Target, a PF08974 domain protein from Filifactor alocis: MGIIANYNYLSNKDLKELKTFYSEKNEAFKETEEVNSDVKISLDLDKMWDVLHFVLTGTSGSEPIKNNPLSEAILGVTFIEEVEEFLSYTEKVRIQDIVSALRHFDIETAMETFSMKECQIANLYPDIWNDKEETDEIKEELTDYFYKLKDFYQKILEVNGNVTITIC

Starting nanobody, numbered sequentially like the target: QVQLQESGGGLVQPGGSLRLSCAASGFTLNDAANRWYRQAPGEEREFVAFIKRNGDSTNYADSVKGRFTISRDNGKNTLYLQMNSLKPEDTAVYFCVAWQNPLGQSWGQGTQVTVSS

Predicted starting complex, target first:
């Protein structure tokens, strides 16, 4: 039921095929093409992509920030709008910048000022911000997802890969 | 908040033309891709036309290609569908749709187009 963000390694060959498939006579109801790869680097942020974007950038993931590697880490760089689901990709030339930005972000300090009320005011998905007793658990979960996000992009950098992102 | 309001539907003879409009408020249409869909009674909703956020790219269902033209007037924040050479099979309720972000899309209420002799 929830809207879940998935991050996957994307080879140069698959990136080229992705661009070709969606840049031509694509219809809005075409399903996202499944990418097959021998390299298995993936990340599932579950429903926490919106609040993590907010923690990293100060704004909801509904507002991608152009040329901001922290926003790009969550939402990607290039959006494929020909499909109804959210689909984006980030080419390998940008990955080092994203890795650097994630390395310089201090998640521990950010969690010291984390506010359930601010998340509620920002209308962040999912709507869980009224349950004050869950605050510490949510902060620990966000910290864990942040480190998984960092690790994911570091692994992509090590194999000189591209990234594809689906949120659906 | 975000509202999309279609207009311009009606009854027209085969071979005729109609221009549908979709006025947006609470949202700037140029900030996302926009689409037209249609739905005939008892049928599934069908993609008709697409325009990319910057207006550089358009795409059409094969059934309407060459007859329909999607466009946008950013000054009026209005999406259009020019429908020419209309056929009875174009009879449907037409919806405009704006994709904002992963969380959602906004749909208009629809406008009826009826092509009948």
């Amino acid at each position: 039921m929830g809207i879940i963000a998935n991050y996957n390694y994307l080879s140069n060959k698959d990136l080229k095929e992705l661009k070709t498939f969606y840049s031509e006579k694509n219809e809005a109801f075409k399903e996202t093409e499944e990418v097959n790869s021998d390299v298995k680097i993936s990340l599932d942020l579950d429903k926490m992509w919106d609040v993590l974007h907010f923690v990293l950038t100060g704004t909801s993931g509904s507002e991608p920030i152009k040329n901001n590697p922290l926003s790009e880490a969550i939402l990607g760089v290039t959006f494929i709008e020909e499909v109804e689901e959210f689909l984006s990709y980030t080419e390998k030339v940008r990955i080092q910048d994203i890795v650097s930005a994630l390395r310089h972000f201090d998640i521990e300090t950010a969690m010291e000022t984390f506010s359930m009320k601010e998340c509620q005011i920002a209308n962040l998905y999912p709507d869980i911000w009224n349950d004050k007793e869950e605050t510490d658990e949510i902060k620990e979960e966000l910290t864990d997802y942040f480190y998984k996000l960092k690790d994911f992009y570091q692994k992509i950098l090590e194999v000189n890969g591209n990234v594809t992102i689906t949120i659906c | 908040q975000v509202q999309l309001q279609e207009s311009g539907g009606g009854l027209v003879q085969p071979g005729g033309s109609l221009r549908l409009s979709c006025a947006a408020s609470g949202f700037t249409l140029n900030d996302a891709a926009n689409r037209w869909y249609r739905q005939a009674p008892g049928e599934e909703r069908e993609f008709v036309a697409f325009i990319k956020r910057n207006g550089d790219s358009t795409n059409y269902a094969d059934s309407v290609k060459g007859r329909f033209t999607i466009s946008r007037d950013n000054g009026k924040n209005t999406l259009y569908l020019q429908m020419n050479s209309l056929k009875p099979e174009d009879t449907a309720v037409y919806f405009c749709v704006a994709w904002q972000n992963p969380l959602g899309q906004s749909w208009g209420q629809g406008t009826q187009v009826t092509v009948s002799s």

All structures and binding changes here are computed, not measured, and reflect how a predictive model rates each variant's interface.

## Mutant 1: F50L

The binder's F50, in CDR2, lies against the target's E81 and E82. What happens when it becomes leucine?

Result: Predicted binding is essentially unchanged, and the starting design remains the running best. L50 keeps the contact with E82 but not E81, suggesting that the aromatic ring is dispensable.

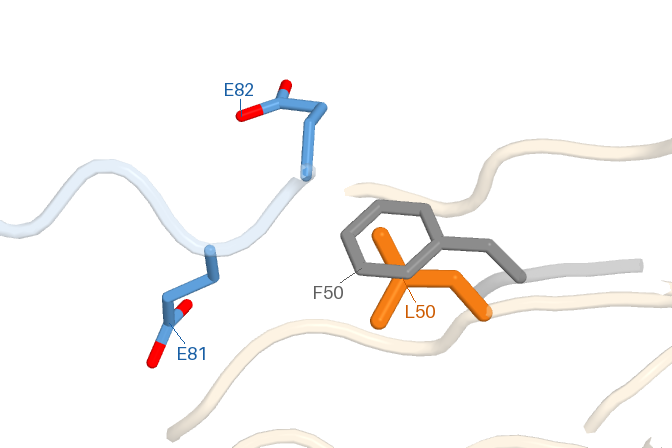
F50L near target E81 and E82, with the old side chain gray, the new one orange and target residues blue. Each close-up shows one of several predicted models, with close polar atoms joined by dashes; some don't hold up in repeat predictions, and the text doesn't count them.

## Mutant 2: P102I

In CDR3, the binder's P102 nestles against the target's hydrophobic W49, F86 and I167. How does isoleucine fare there?

Result: The predicted loss is large, and the mutant cannot be placed reliably on the target. Isoleucine is hydrophobic too, so proline's compact ring or its restraint on the backbone probably matters.

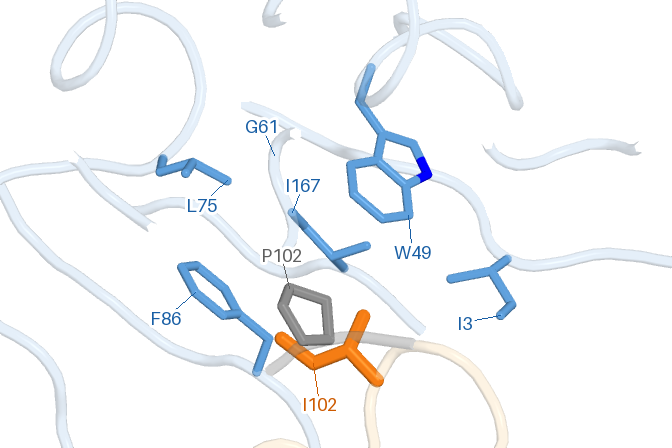
P102I with target W49, L75, F86 and I167.

## Mutant 3: R35K, F50M, R53K

The binder's R35 (CDR1) hydrogen-bonds to the backbone of target E81 and V83. F50 touches E81 and E82, and R53 (CDR2) forms a salt bridge with E81. What follows from swapping both arginines for lysine and F50 for methionine?

Result: Predicted binding is reduced, and the binding geometry becomes uncertain. Lysine keeps the charge but may not reproduce arginine's spread of hydrogen bonds, though no single substitution can be blamed.

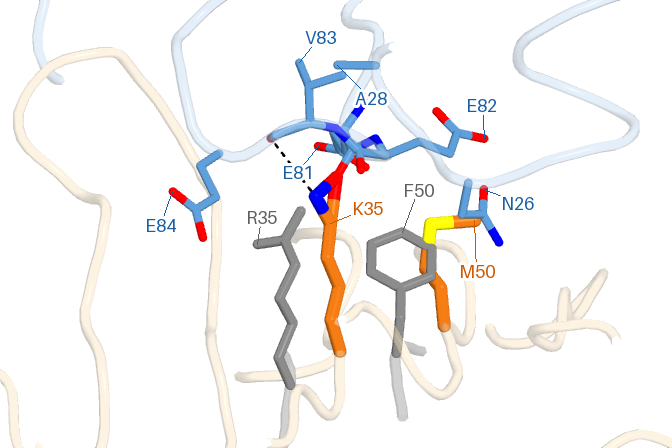
R35K and F50M with target E81, E82, V83 and E84.

## Mutant 4: A33R, R35G, P102M

The binder's A33 (CDR1) touches target E81 and hydrogen-bonds to it through its backbone. R35 holds that same loop, while P102 meets W49, F86 and I167. What do arginine, glycine and methionine do in their respective places?

Result: A large predicted loss follows, with no dependable model of the complex. Removing both R35's hydrogen bonds and the proline ring is a plausible cause, but the effects cannot be separated.

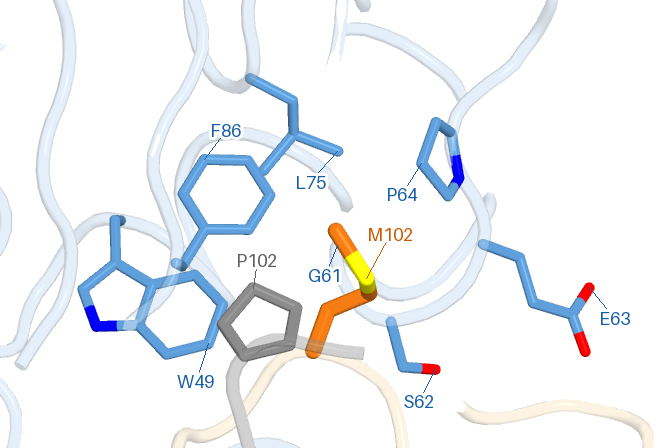
P102M with target W49, S62, L75 and F86.

## Mutant 5: F50R

The binder's F50 rests on the target's acidic E81 and E82. Does a positive charge suit this spot?

Result: Predicted binding is sharply reduced, and the model settles on no convincing arrangement. Since leucine is tolerated, the position may need nonpolar contact with the glutamates' carbon chains more than an opposite charge.

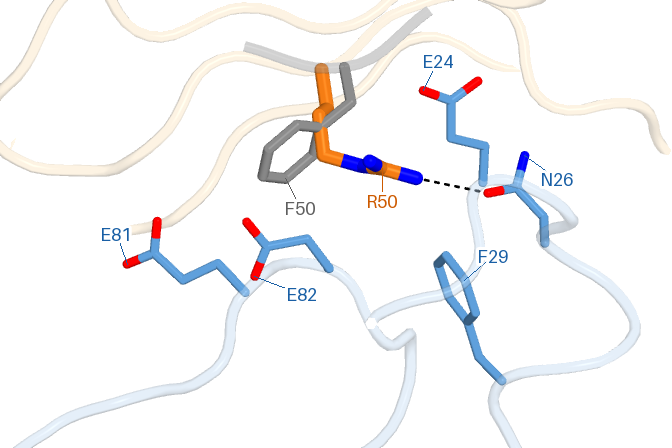
F50R with target E81, E82 and neighboring residues.

## Mutant 6: P102E

What if the binder's P102, against target W49, F86 and I167, becomes glutamate?

Result: This brings a large predicted loss and leaves the nanobody's placement in doubt. Burying a charge among hydrophobic side chains is likely costly, on top of losing the ring.

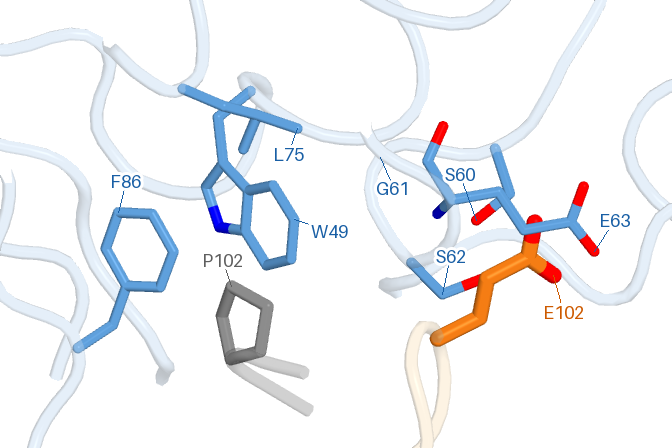
P102E, laid onto the earlier design's pose, with target W49, L75 and F86.

## Mutant 7: A32L

The binder's A32, in CDR1, only grazes target E81. What does the larger leucine do?

Result: Predicted binding holds about level, and the substitution is not kept. L32 makes no consistent contact with the target, so this position seems peripheral.

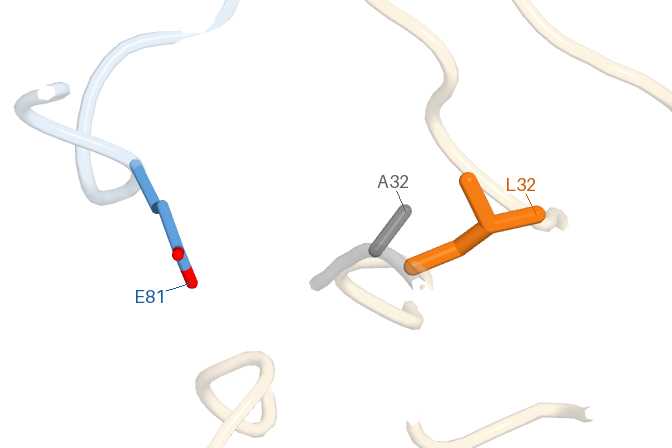
A32L with target E81.

## Mutant 8: R35Y

The binder's R35 hydrogen-bonds to the backbone of target E81 and V83. Can tyrosine stand in?

Result: The predicted loss is large, and no trustworthy complex emerges. This substitution isolates R35, whose guanidinium group can reach several backbone carbonyls at once. A rigid ring with one hydroxyl probably cannot do the same.

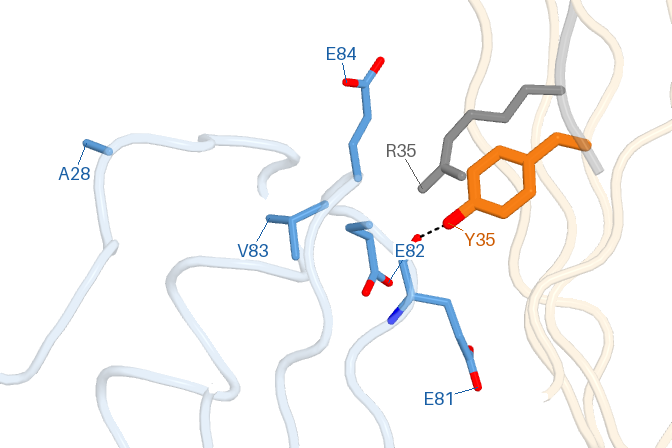
R35Y with target E81, E82, V83 and E84.

## Mutant 9: W99Q, Q100R, N101G

In CDR3, the binder's W99 lies against target E84 and hydrogen-bonds to its backbone. Q100 has no consistent partner, and N101 touches target S62. What happens when they become glutamine, arginine and glycine?

Result: There is a predicted gain, and this mutant becomes the running best. R100 forms a salt bridge with target E63, while Q99 only brushes E84 and G101 lightly meets S62, P64 and F86. The binder's R53 also reaches F79, and P102 reaches L75. The new charge pair and a more adaptable loop may both help, but the credit belongs to the set.

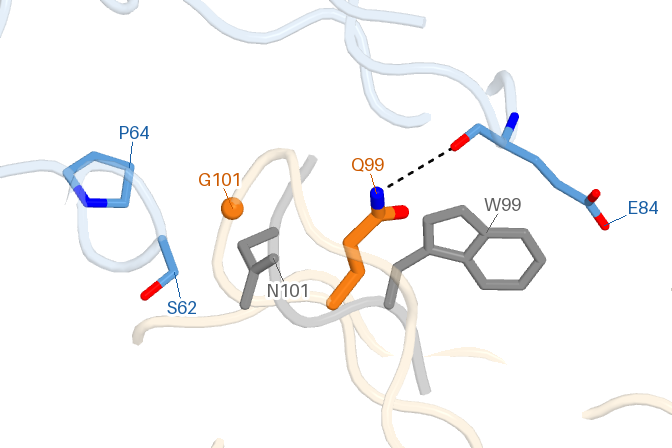
N101G and W99Q with target S62, P64 and E84.

## Mutant 10: F50L

With the new CDR3 in place, the binder's F50 still touches target E81 and E82. How does leucine fare in this setting?

Result: Predicted binding is improved, and L50 joins the running best. It touches both glutamates, and the binder's K52 gains contact with E81. The smaller side chain may let CDR2 settle closer, although the contacts do not make clear why the same substitution was neutral earlier.

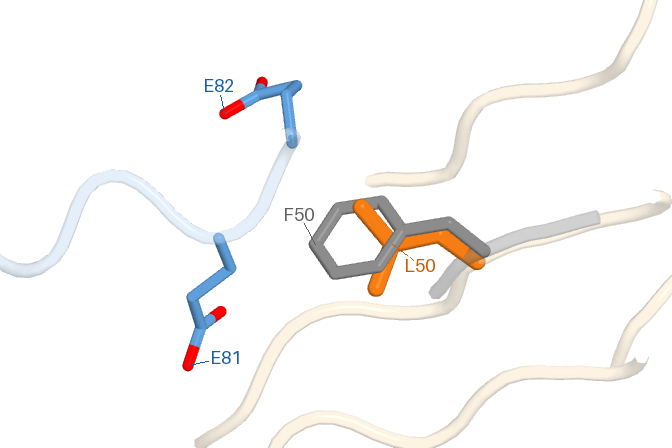
F50L with target E81 and E82.

## Mutant 11: R53L, T58I, P102Y

The binder's R53 touches target F79 and holds E81 by a salt bridge and a backbone hydrogen bond. T58 (CDR2) skims K25, and P102 sits among W49, L75, F86 and I167. What comes of leucine, isoleucine and tyrosine at these respective positions?

Result: Predicted binding falls steeply, and the docking is unreliable. Leucine cannot form the salt bridge and tyrosine may crowd the proline's site, but their shares in the loss are unknown.

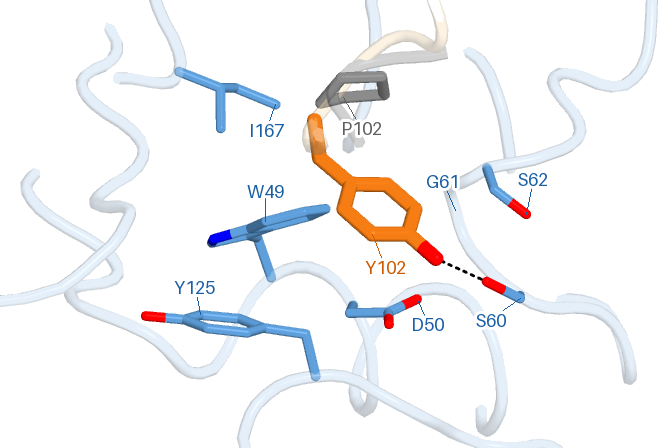
P102Y with target W49, S62, Y125 and I167.

## Mutant 12: G101S

In the running best, the binder's G101 makes a backbone-to-backbone hydrogen bond with target S62. What does adding a serine side chain do?

Result: The outcome is a predicted loss. S101 touches S62 but lacks the hydrogen bond, so glycine may allow a backbone shape that serine disfavors. Elsewhere, the binder's L50 loses E81, F47 meets target E27 and A28, and R45 comes near the like-charged target K30.

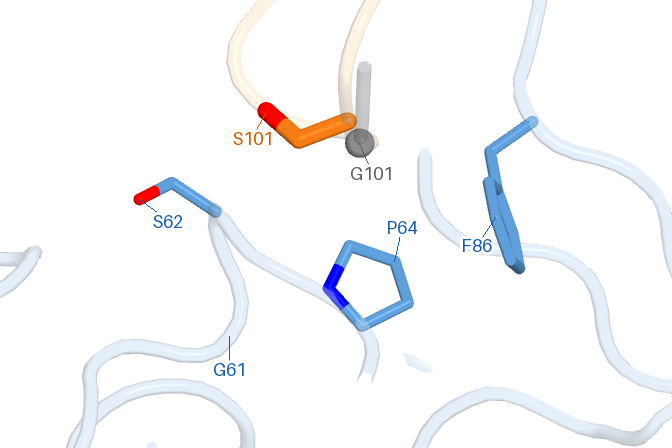
G101S with target G61, S62, P64 and F86.

## Mutant 13: R100Y

The binder's R100 lies against target E63 and forms a salt bridge with it. How does tyrosine compare?

Result: Predicted binding is reduced. Y100 makes only glancing contact with S62, E63 and P64, and the binder's L50 loses E81. A flexible, positive side chain seems better suited to this acidic spot than a neutral ring.

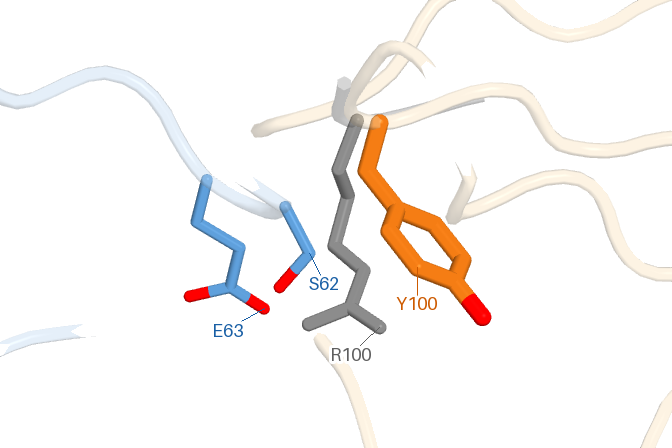
R100Y with target S62 and E63.

## Mutant 14: P102A

The binder's P102 contacts target W49, L75, F86 and I167. What happens with the smaller alanine?

Result: A large predicted loss follows. A102 still touches W49, F86 and I167 but misses L75, and both the R100 salt bridge and L50's contact with E81 disappear. With larger and smaller replacements alike faring poorly, proline probably both fills the site and shapes the loop.

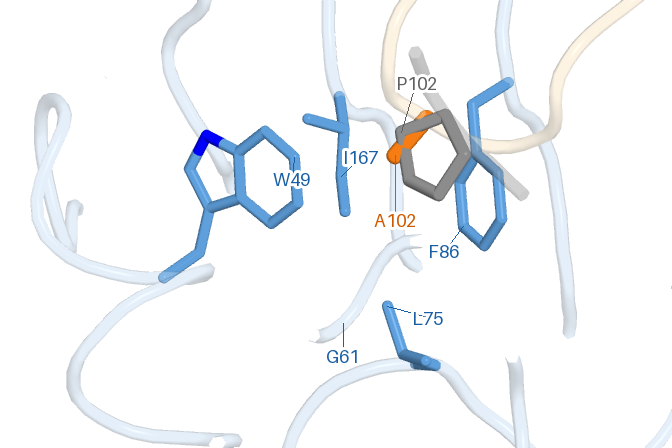
P102A with target W49, L75, F86 and I167.

## Mutant 15: G104N

The binder's G104, in CDR3, has no lasting contact with the target. What does asparagine do here?

Result: It gives a predicted gain and becomes the running best. N104 rests against target S62 and hydrogen-bonds to its backbone, and the binder's K52 gains contact with E82. The new bond may outweigh two that are lost: Q99's hydrogen bond to the E84 backbone and R100's salt bridge with E63. That salt bridge is therefore apparently not essential.

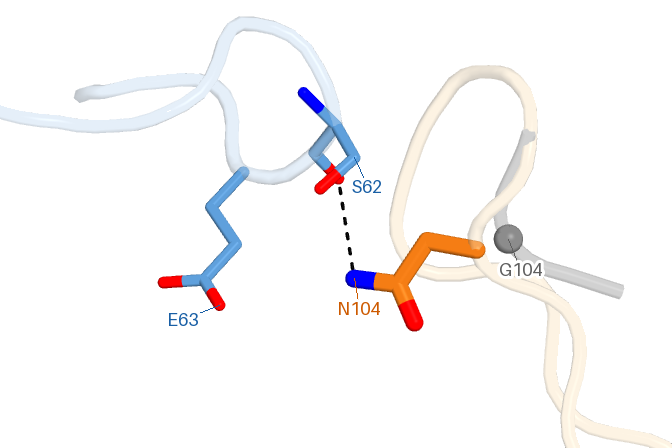
G104N with target S62 and E63.

## What the target wants

The overall best design is mutant 15: QVQLQESGGGLVQPGGSLRLSCAASGFTLNDAANRWYRQAPGEEREFVALIKRNGDSTNYADSVKGRFTISRDNGKNTLYLQMNSLKPEDTAVYFCVAQRGPLNQSWGQGTQVTVSS

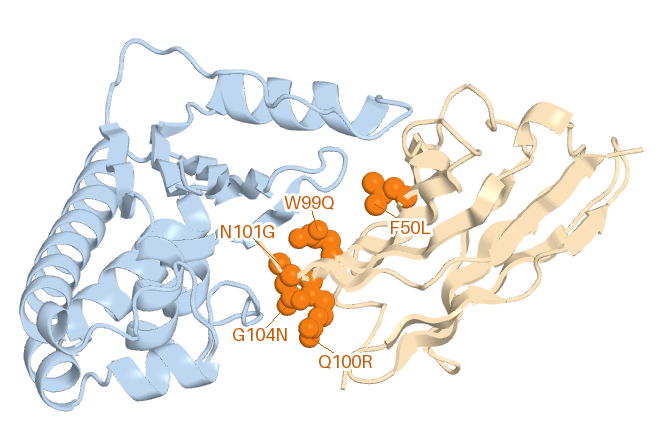
The whole final complex, with the target pale blue, the binder pale orange and side chains that differ from the start as orange spheres.

It carries F50L, W99Q, Q100R, N101G and G104N. Its interface is modelled with confidence, and its predicted binding is greatly improved over the start.

At the target's acidic loop from E81 to E84, the predictions favor hydrogen-bond donors and well-placed positive charges. The binder's R35 holds the backbone of E81 and V83, R53 pairs with E81, K52 pairs with E82, and the framework residue Y37 hydrogen-bonds to E84. Of these, only R35 is tested alone. A33 touches E81, and position 50 favors a nonpolar side chain, with leucine preferred once CDR3 is altered.

At the target's hydrophobic patch of W49, L75, F86 and I167, the predictions favor proline at binder position 102, with L103 alongside touching I3, W49 and Y125. Near target S62 and E63, they favor glycine over serine at 101, arginine over tyrosine at 100, and asparagine at 104 to bond with the backbone.

The predictions argue against replacing P102 or R35, and against arginine at position 50 despite the glutamates beside it.